Client: Which surface of the target does my nanobody cover? The target is bacterial ferrous iron transport protein A: MNSESFNPAHLMPLSLIPTGHSVVLRRVGAGDGIASRLAAMGVLPGTTIEVRHNDRHGPIILGVNGGRVMLGRGMASKMSVQDS

The starting nanobody is: QVQLQESGGGLVQPGGSLRLSCAASGLTLSLFDASWYRQAPGKERELVATTYSSDGSTQYADSVKGRFTISRDNAKNTVSLQMNSLKPEDTAVYYCNLLNPDPDFVIEYWGQGTQVTVSS

Structure prediction before any mutation:
């Protein structure tokens, strides 16, 4: 995110969302096929995500649709979320 | 929206049979390893059986080998557990579990559970 650019939606990288917060997934900006794979596994734009663990240096643990997702920080930085 | 719904539990006499079913919606089952777990009162949840998405192979807890059979039907998006020669020790809540260990992310879902009671 560039400090000169204003986002009219309140979008942030998932990697920056603190433990205990819930957000809504808006975009997956990763490479080919990752958005489609996540969708096939039940993780879609519009999905509410609870951040269960983010200590800023390891994998991030999420609650999604009653399930659990663990992902690396690189992937989390490519997922755009909106504060709910 | 993802849902896992177990069914087929109930009360059965020792030596009887039950077939559990786990119907999945909101996801593509063929992408997941599928397992059944069980939890008896006062005990930790334990793995019963697994069917792997990669090659269709299966694994079973020693306590159920030869009596239980896990299967999947990807066309119906269901996982089943055929339980034969049931014993009182099989009494537990049985849970469906789906796991996809993608290199970039791990995704896991649990069902709500179905009660199996084996009693004379």
């Amino acid at each position: 995110m560039n400090s000169e650019s204003f986002n009219p939606a309140h979008l942030m990288p998932l990697s920056l969302i603190p433990t205990g917060h819930s957000v809504v997934l808006r975009r997956v900006g990763a490479g080919d096929g990752i958005a489609s794979r996540l969708a096939a596994m039940g993780v879609l734009p519009g999905t509410t995500i609870e951040v269960r663990h983010n200590d800023r240096h390891g994998p991030i643990i999420l609650g999604v649709n009653g399930g659990r997702v663990m992902l690396g920080r690189g992937m989390a930085s490519k997922m755009s979320v909106q504060d709910s | 929206q993802v849902q896992l719904q177990e069914s087929g539990g109930g009360l059965v006499q020792p030596g009887g049979s039950l077939r559990l079913s786990c119907a999945a919606s909101g996801l593509t089952l063929s992408l997941f390893d599928a397992s059944w777990y069980r939890q008896a009162p006062g005990k930790e949840r334990e793995l019963v059986a697994t069917t792997y998405s990669s090659d269709g192979s299966t694994q079973y807890a020693d306590s159920v080998k030869g009596r239980f059979t896990i299967s999947r039907d990807n066309a119906k998006n269901t996982v089943s557990l055929q339980m034969n020669s049931l014993k009182p020790e099989d009494t537990a809540v049985y849970y469906c579990n789906l796991l996809n260990p993608d290199p970039d992310f791990v995704i896991e879902y649990w069902g709500q559970g179905t009660q199996v009671t084996v009693s004379s």

Consultant: It covers a helix bearing target Arg37, Ala40 and Met41, plus a neighbouring strand from Gly67 to Leu71. CDR1 meets the helix, and CDR3 touches both. All structures and outcomes here are computed, not measured. Numbering runs sequentially along each chain, with no antibody scheme.

Client: The first step is Asp104Gln+Ile107Pro, in CDR3. Asp104 grazes target Met70, Leu71, Gly72 and Met75; Ile107 rests against target Met41 and Val69. Does this strengthen or weaken the complex?

Consultant: It is predicted to weaken it greatly. No reliable bound arrangement emerges. Proline may distort the stretch of CDR3 that pairs with the target strand, though the two edits cannot be separated.

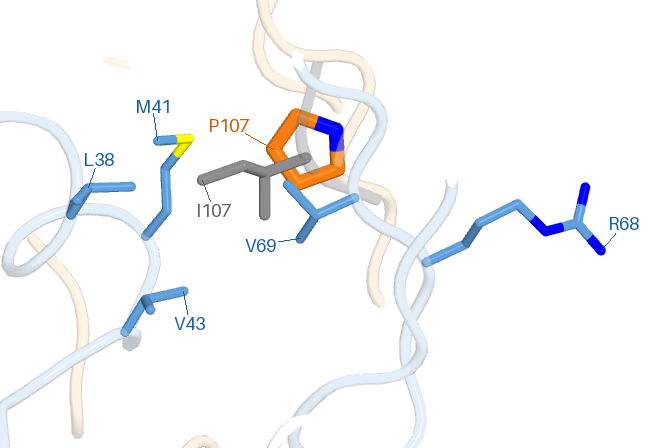
Ile107Pro near target Met41 and Val69, with the old side chain gray, the new one orange and target residues blue. In every panel, a dashed line is a polar contact in that particular model; only those that persist from model to model count as bonds in the text.

Client: Leu27 in CDR1 touches target Met41. Tyr109 in CDR3 hydrogen-bonds to that methionine's backbone and lies against target Gly67. Would you expect Leu27Tyr+Tyr109Phe to destabilise the complex?

Consultant: Yes, severely, by prediction. The nanobody cannot be placed with confidence. Crowding at position 27 or loss of the Tyr109 hydroxyl could be responsible.

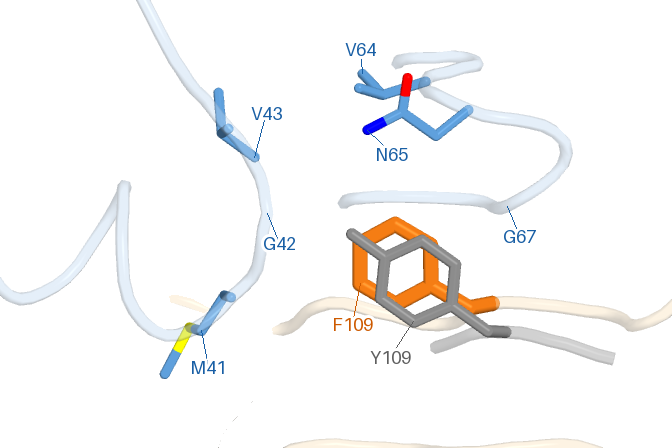
Tyr109Phe beside target Met41, Asn65 and Gly67.

Client: Leu27Phe+Tyr109Ser replaces the same partners of target Met41 and Gly67. Does it cost us anything?

Consultant: Yes, much predicted binding is lost. Again there is no trustworthy pose. Serine is probably too short to stand in for tyrosine, and a ring at position 27 may also fit poorly.

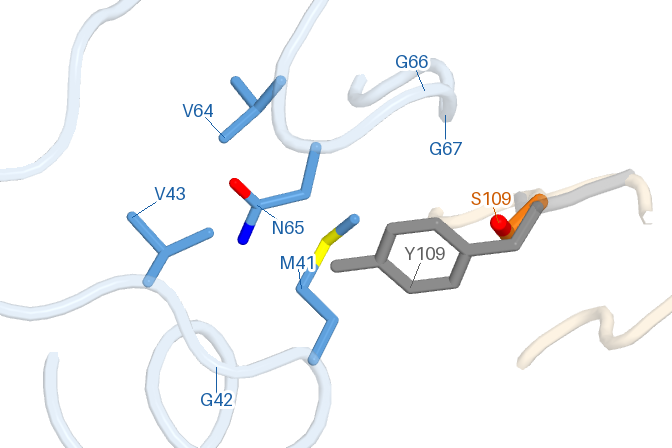
Tyr109Ser beside target Met41, Asn65 and Gly67.

Client: In CDR3, Pro101 has no lasting target contact, while Asp104 only brushes target Met75 and its neighbours. Is Pro101Asp+Asp104Glu going to bind worse?

Consultant: No, better in the predictions, so it becomes the parent, the design that further edits build on. Glu104 now packs against target Met75, plausibly through its extra methylene. Asp101 makes no steady contact but could influence loop shape, so neither edit takes sole credit.

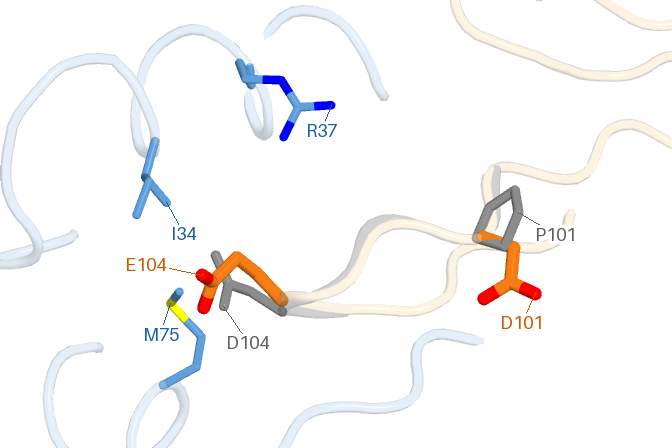
Pro101Asp+Asp104Glu with target Ile34, Arg37 and Met75.

Client: In CDR1, Leu27 touches target Met41, and Leu31 covers target Ala40 and Met41. Is Leu27Ile+Leu31Gly an improvement or a regression over the parent?

Consultant: A predicted regression. Ile27 still meets Met41, and binder Phe105 gains contact with target Arg37, but Gly31 hardly reaches Met41. Removing leucine's hydrophobic cover from the helix is the likely cost.

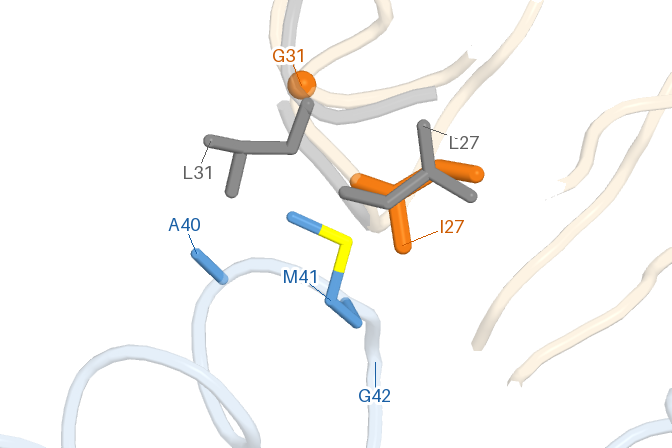
Leu27Ile+Leu31Gly with target Ala40, Met41 and Gly42.

Client: Phe32 in CDR1 and Asn100 in CDR3 both lean on target Met41. Would Phe32Tyr+Asn100Leu raise or lower binding relative to the parent?

Consultant: Lower it sharply, the predictions say. No dependable pose remains to explain why. An added hydroxyl or a lost amide might upset the fit around that methionine.

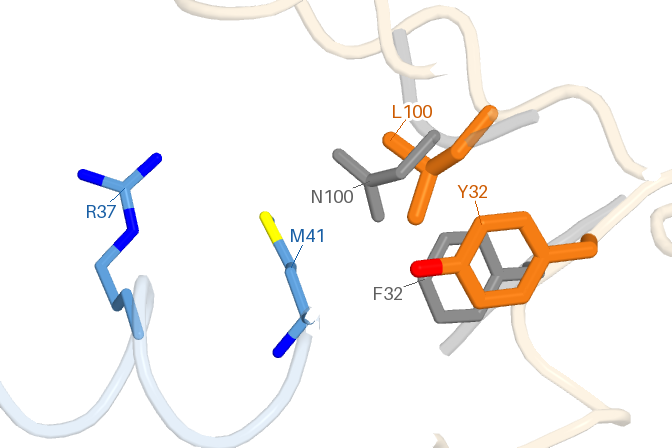
Phe32Tyr+Asn100Leu with target Arg37 and Met41.

Client: Phe32Leu+Tyr109Phe alters one ring touching target Met41 and another that bonds to its backbone and covers target Gly67. Does it strengthen or weaken the complex?

Consultant: It weakens the modelled complex. Leu32 keeps contact with Met41; Phe109 lies against target Asn65 and Gly67 but lacks the hydrogen bond. Binder Leu31 also loses target Ala40. These losses apparently outweigh a new salt bridge from binder Glu104 and packing from Phe105, both with target Arg37.

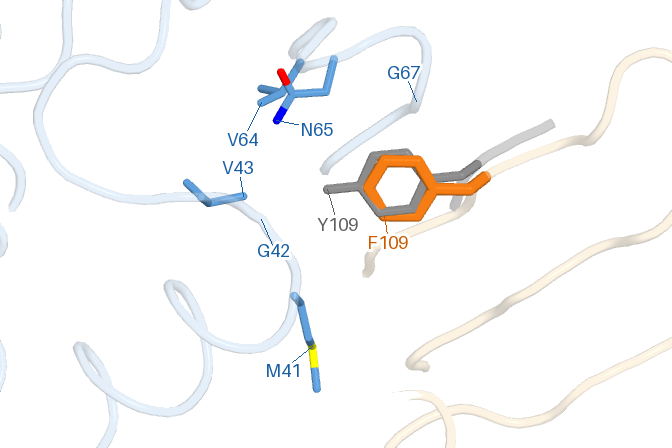
Tyr109Phe with target Met41, Asn65 and Gly67.

Client: Val106 in CDR3 pairs backbone to backbone with target Met70 and packs against it. Would you expect Val106Ile to destabilise the complex?

Consultant: No, predicted stability stays about the same, and the parent is kept. Ile106 makes both contacts, so the extra carbon seems to add little.

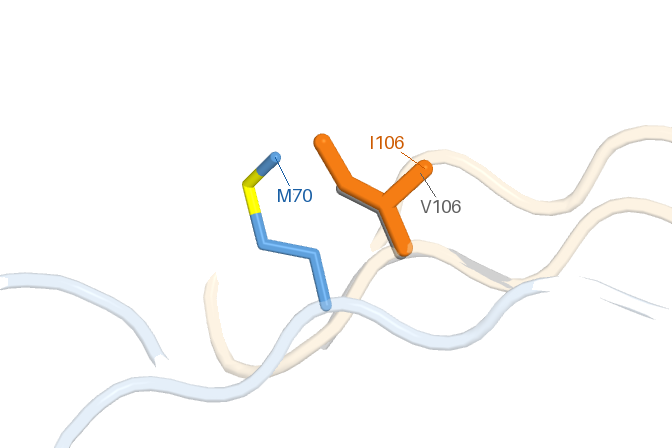
Val106Ile beside target Met70.

Client: Tyr109His changes only the residue bonded to target Met41's backbone and resting on Gly67. Does it cost us anything?

Consultant: Yes, a great deal of predicted binding. His109 keeps the hydrogen bond but loses the Gly67 packing, whereas phenylalanine keeps the packing without the bond. Tyrosine probably suits this spot by supplying both, with glycine leaving exposed backbone for its ring to cover.

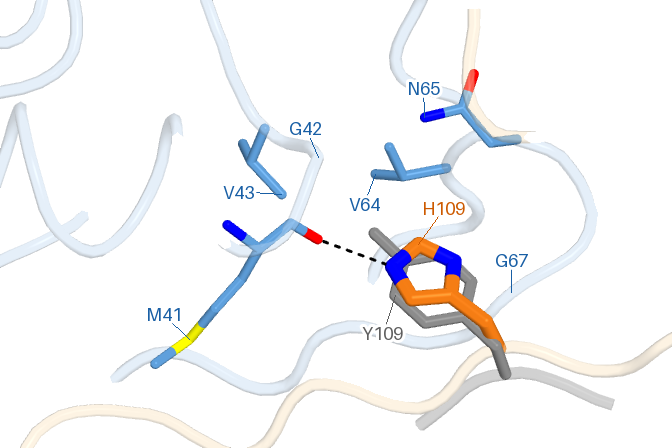
Tyr109His near target Met41 and Gly67.

Client: Thr28 in CDR1 makes a backbone hydrogen bond with target Ala40, and Asp102 in CDR3 forms a salt bridge with target Arg37. Is Thr28Pro+Asp102Gly going to bind worse?

Consultant: No, about equally by prediction, and the parent stays. Both interactions vanish, as does packing of binder Leu27, Glu104 and Phe105 against target Met41, Met75 and Leu71, respectively. Phe105 gains Arg37, but the contacts do not really explain the tolerance.

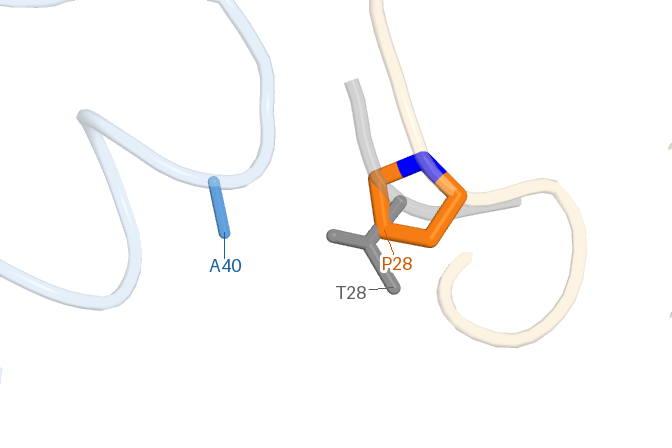
Thr28Pro beside target Ala40.

Client: Phe32Gln+Tyr109Met again replaces the ring touching target Met41 and the one linking its backbone to target Gly67. Improvement or regression?

Consultant: A large predicted regression. Both new residues touch Met41, and Gln32 bonds to the backbone of target Ala40. However, the tyrosine's interactions disappear, binder Leu31 loses Ala40 and Met41, and binder Phe105 loses Met41. The hydrophobic enclosure of that methionine seems to loosen.

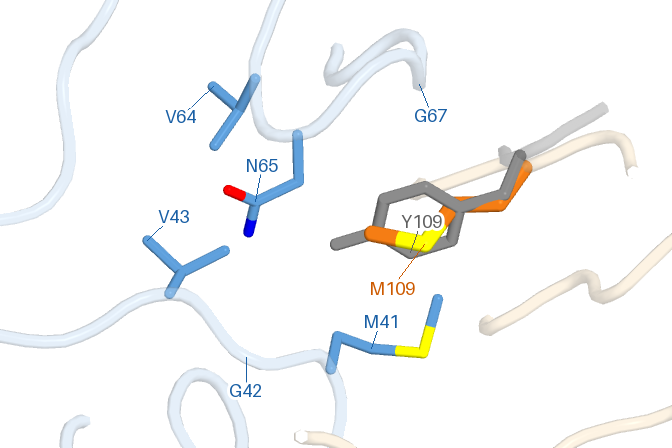
Tyr109Met near target Met41 and Gly67.

Client: Thr28 bonds to target Ala40 through its backbone, while Tyr109 engages target Met41 and Gly67. Would Thr28Ile+Tyr109Ser raise or lower binding?

Consultant: It is expected to lower it steeply. Ile28 keeps the bond and adds packing against Ala40, but Ser109 merely skims Gly67. Losing tyrosine's ring and reach probably dominates.

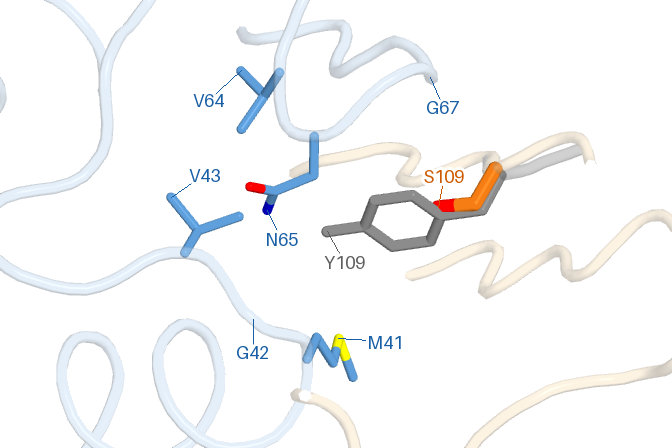
Tyr109Ser near target Met41 and Gly67.

Client: In CDR3, Val106 pairs with target Met70, and Ile107 sits against target Met41 and Val69. Does Val106Thr+Ile107Val strengthen or weaken the complex?

Consultant: It strengthens the modelled complex, and both edits join the parent. Each position keeps its contacts, while binder Phe105 loses target Leu71, so contacts do not explain the gain. Both new residues are beta-branched, which may preserve the strand pairing.

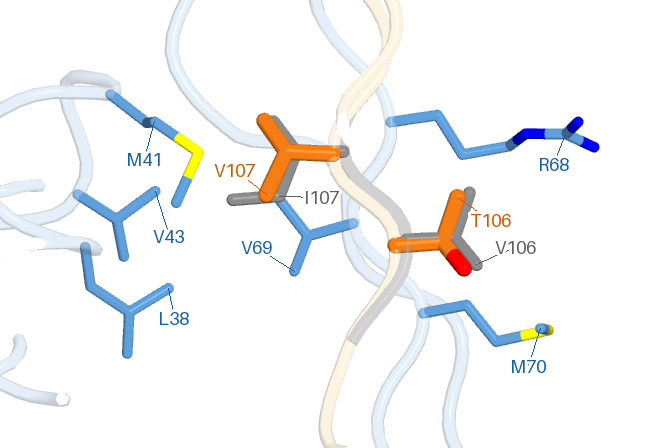
Val106Thr+Ile107Val with target Met41, Val69 and Met70.

Client: Ser53 in CDR2 has no persistent target contact. Would you expect Ser53Ala to destabilise the complex?

Consultant: No, computed stability is essentially unchanged, and the edit is not carried forward. Ala53 also lacks a target partner, which probably explains the indifference.

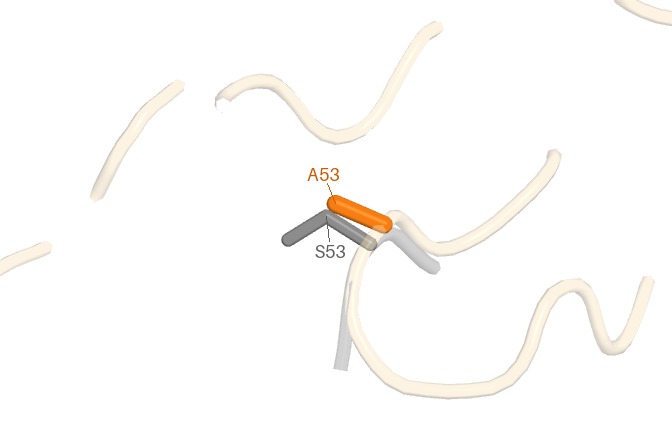
Ser53Ala, with no target residue close enough to draw.

Client: Asp102Ser removes the CDR3 charge that pairs with target Arg37. Does it cost us anything?

Consultant: No, it gains predicted binding and enters the parent. Ser102 hydrogen-bonds to Arg37, binder Glu104 takes over the salt bridge, and binder Phe105 regains target Leu71. A small, neutral, polar side chain may let the arginine engage both loop positions.

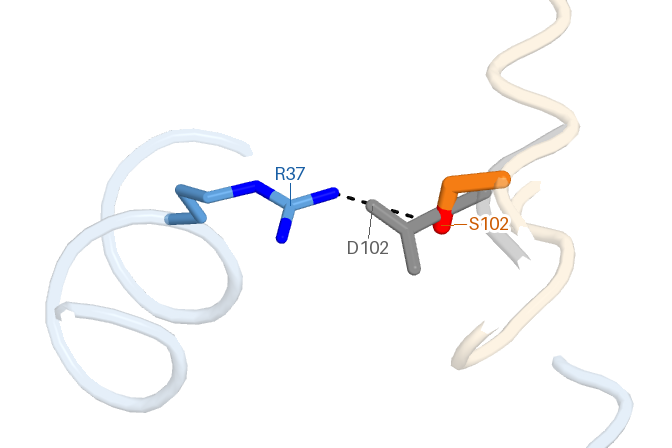
Asp102Ser beside target Arg37.

Client: Leu31 in CDR1 covers target Ala40 and Met41; Glu108 in CDR3 shares a backbone hydrogen bond with target Arg68. Is Leu31Thr+Glu108Asp going to bind worse?

Consultant: Yes, worse by prediction. Asp108 keeps that bond and adds a salt bridge to Arg68, while binder Thr28 and Phe105 gain packing with target Ala40 and Ile34, respectively. Yet Thr31 only grazes the helix. As with glycine there, lost hydrophobic cover is the likely cause, though neither step isolates it.

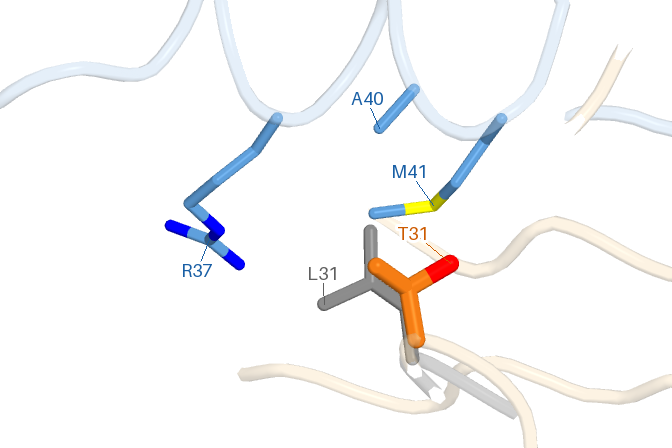
Leu31Thr with target Arg37, Ala40 and Met41.

Client: Which design comes out best overall?

Consultant: The one carrying Pro101Asp+Asp102Ser+Asp104Glu+Val106Thr+Ile107Val. It is predicted to bind far better than the start, with a confidently modelled interface. Its sequence is: QVQLQESGGGLVQPGGSLRLSCAASGLTLSLFDASWYRQAPGKERELVATTYSSDGSTQYADSVKGRFTISRDNAKNTVSLQMNSLKPEDTAVYYCNLLNDSPEFTVEYWGQGTQVTVSS

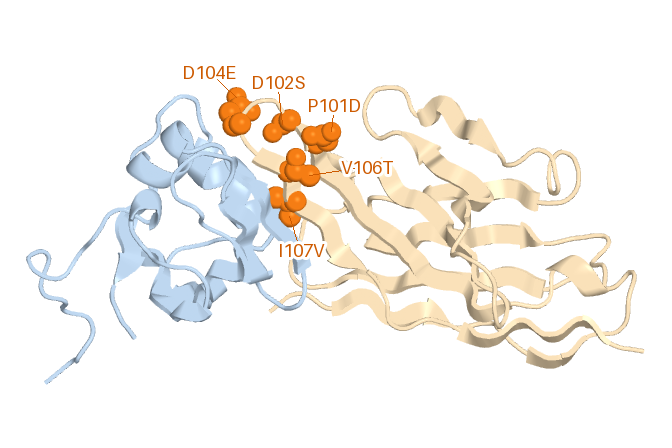
The whole final complex, with the target pale blue, the binder pale orange and side chains that differ from the start as orange spheres.

Client: What does this target want from a binder?

Consultant: The predictions favor a largely hydrophobic enclosure around target Met41, built from binder Leu27, Leu31, Phe32, Asn100, Phe105 and Val107. They favor tyrosine at binder position 109, bonding to Met41's backbone while covering target Gly67.

Along the target strand, they favor backbone bonds from binder positions 106 and 108 to Met70 and Arg68, with compact beta-branched residues at 106 and 107. Near target Arg37, the preferred binder pair is serine at 102 and glutamate at 104, which also reaches target Met75.

They argue against replacing Tyr109. On the weaker evidence of paired edits, they also discourage shrinking Leu31, altering Phe32, putting rings at 27 or placing proline at 107. Extra contacts elsewhere do not reliably repay lost cover around the target's Met41.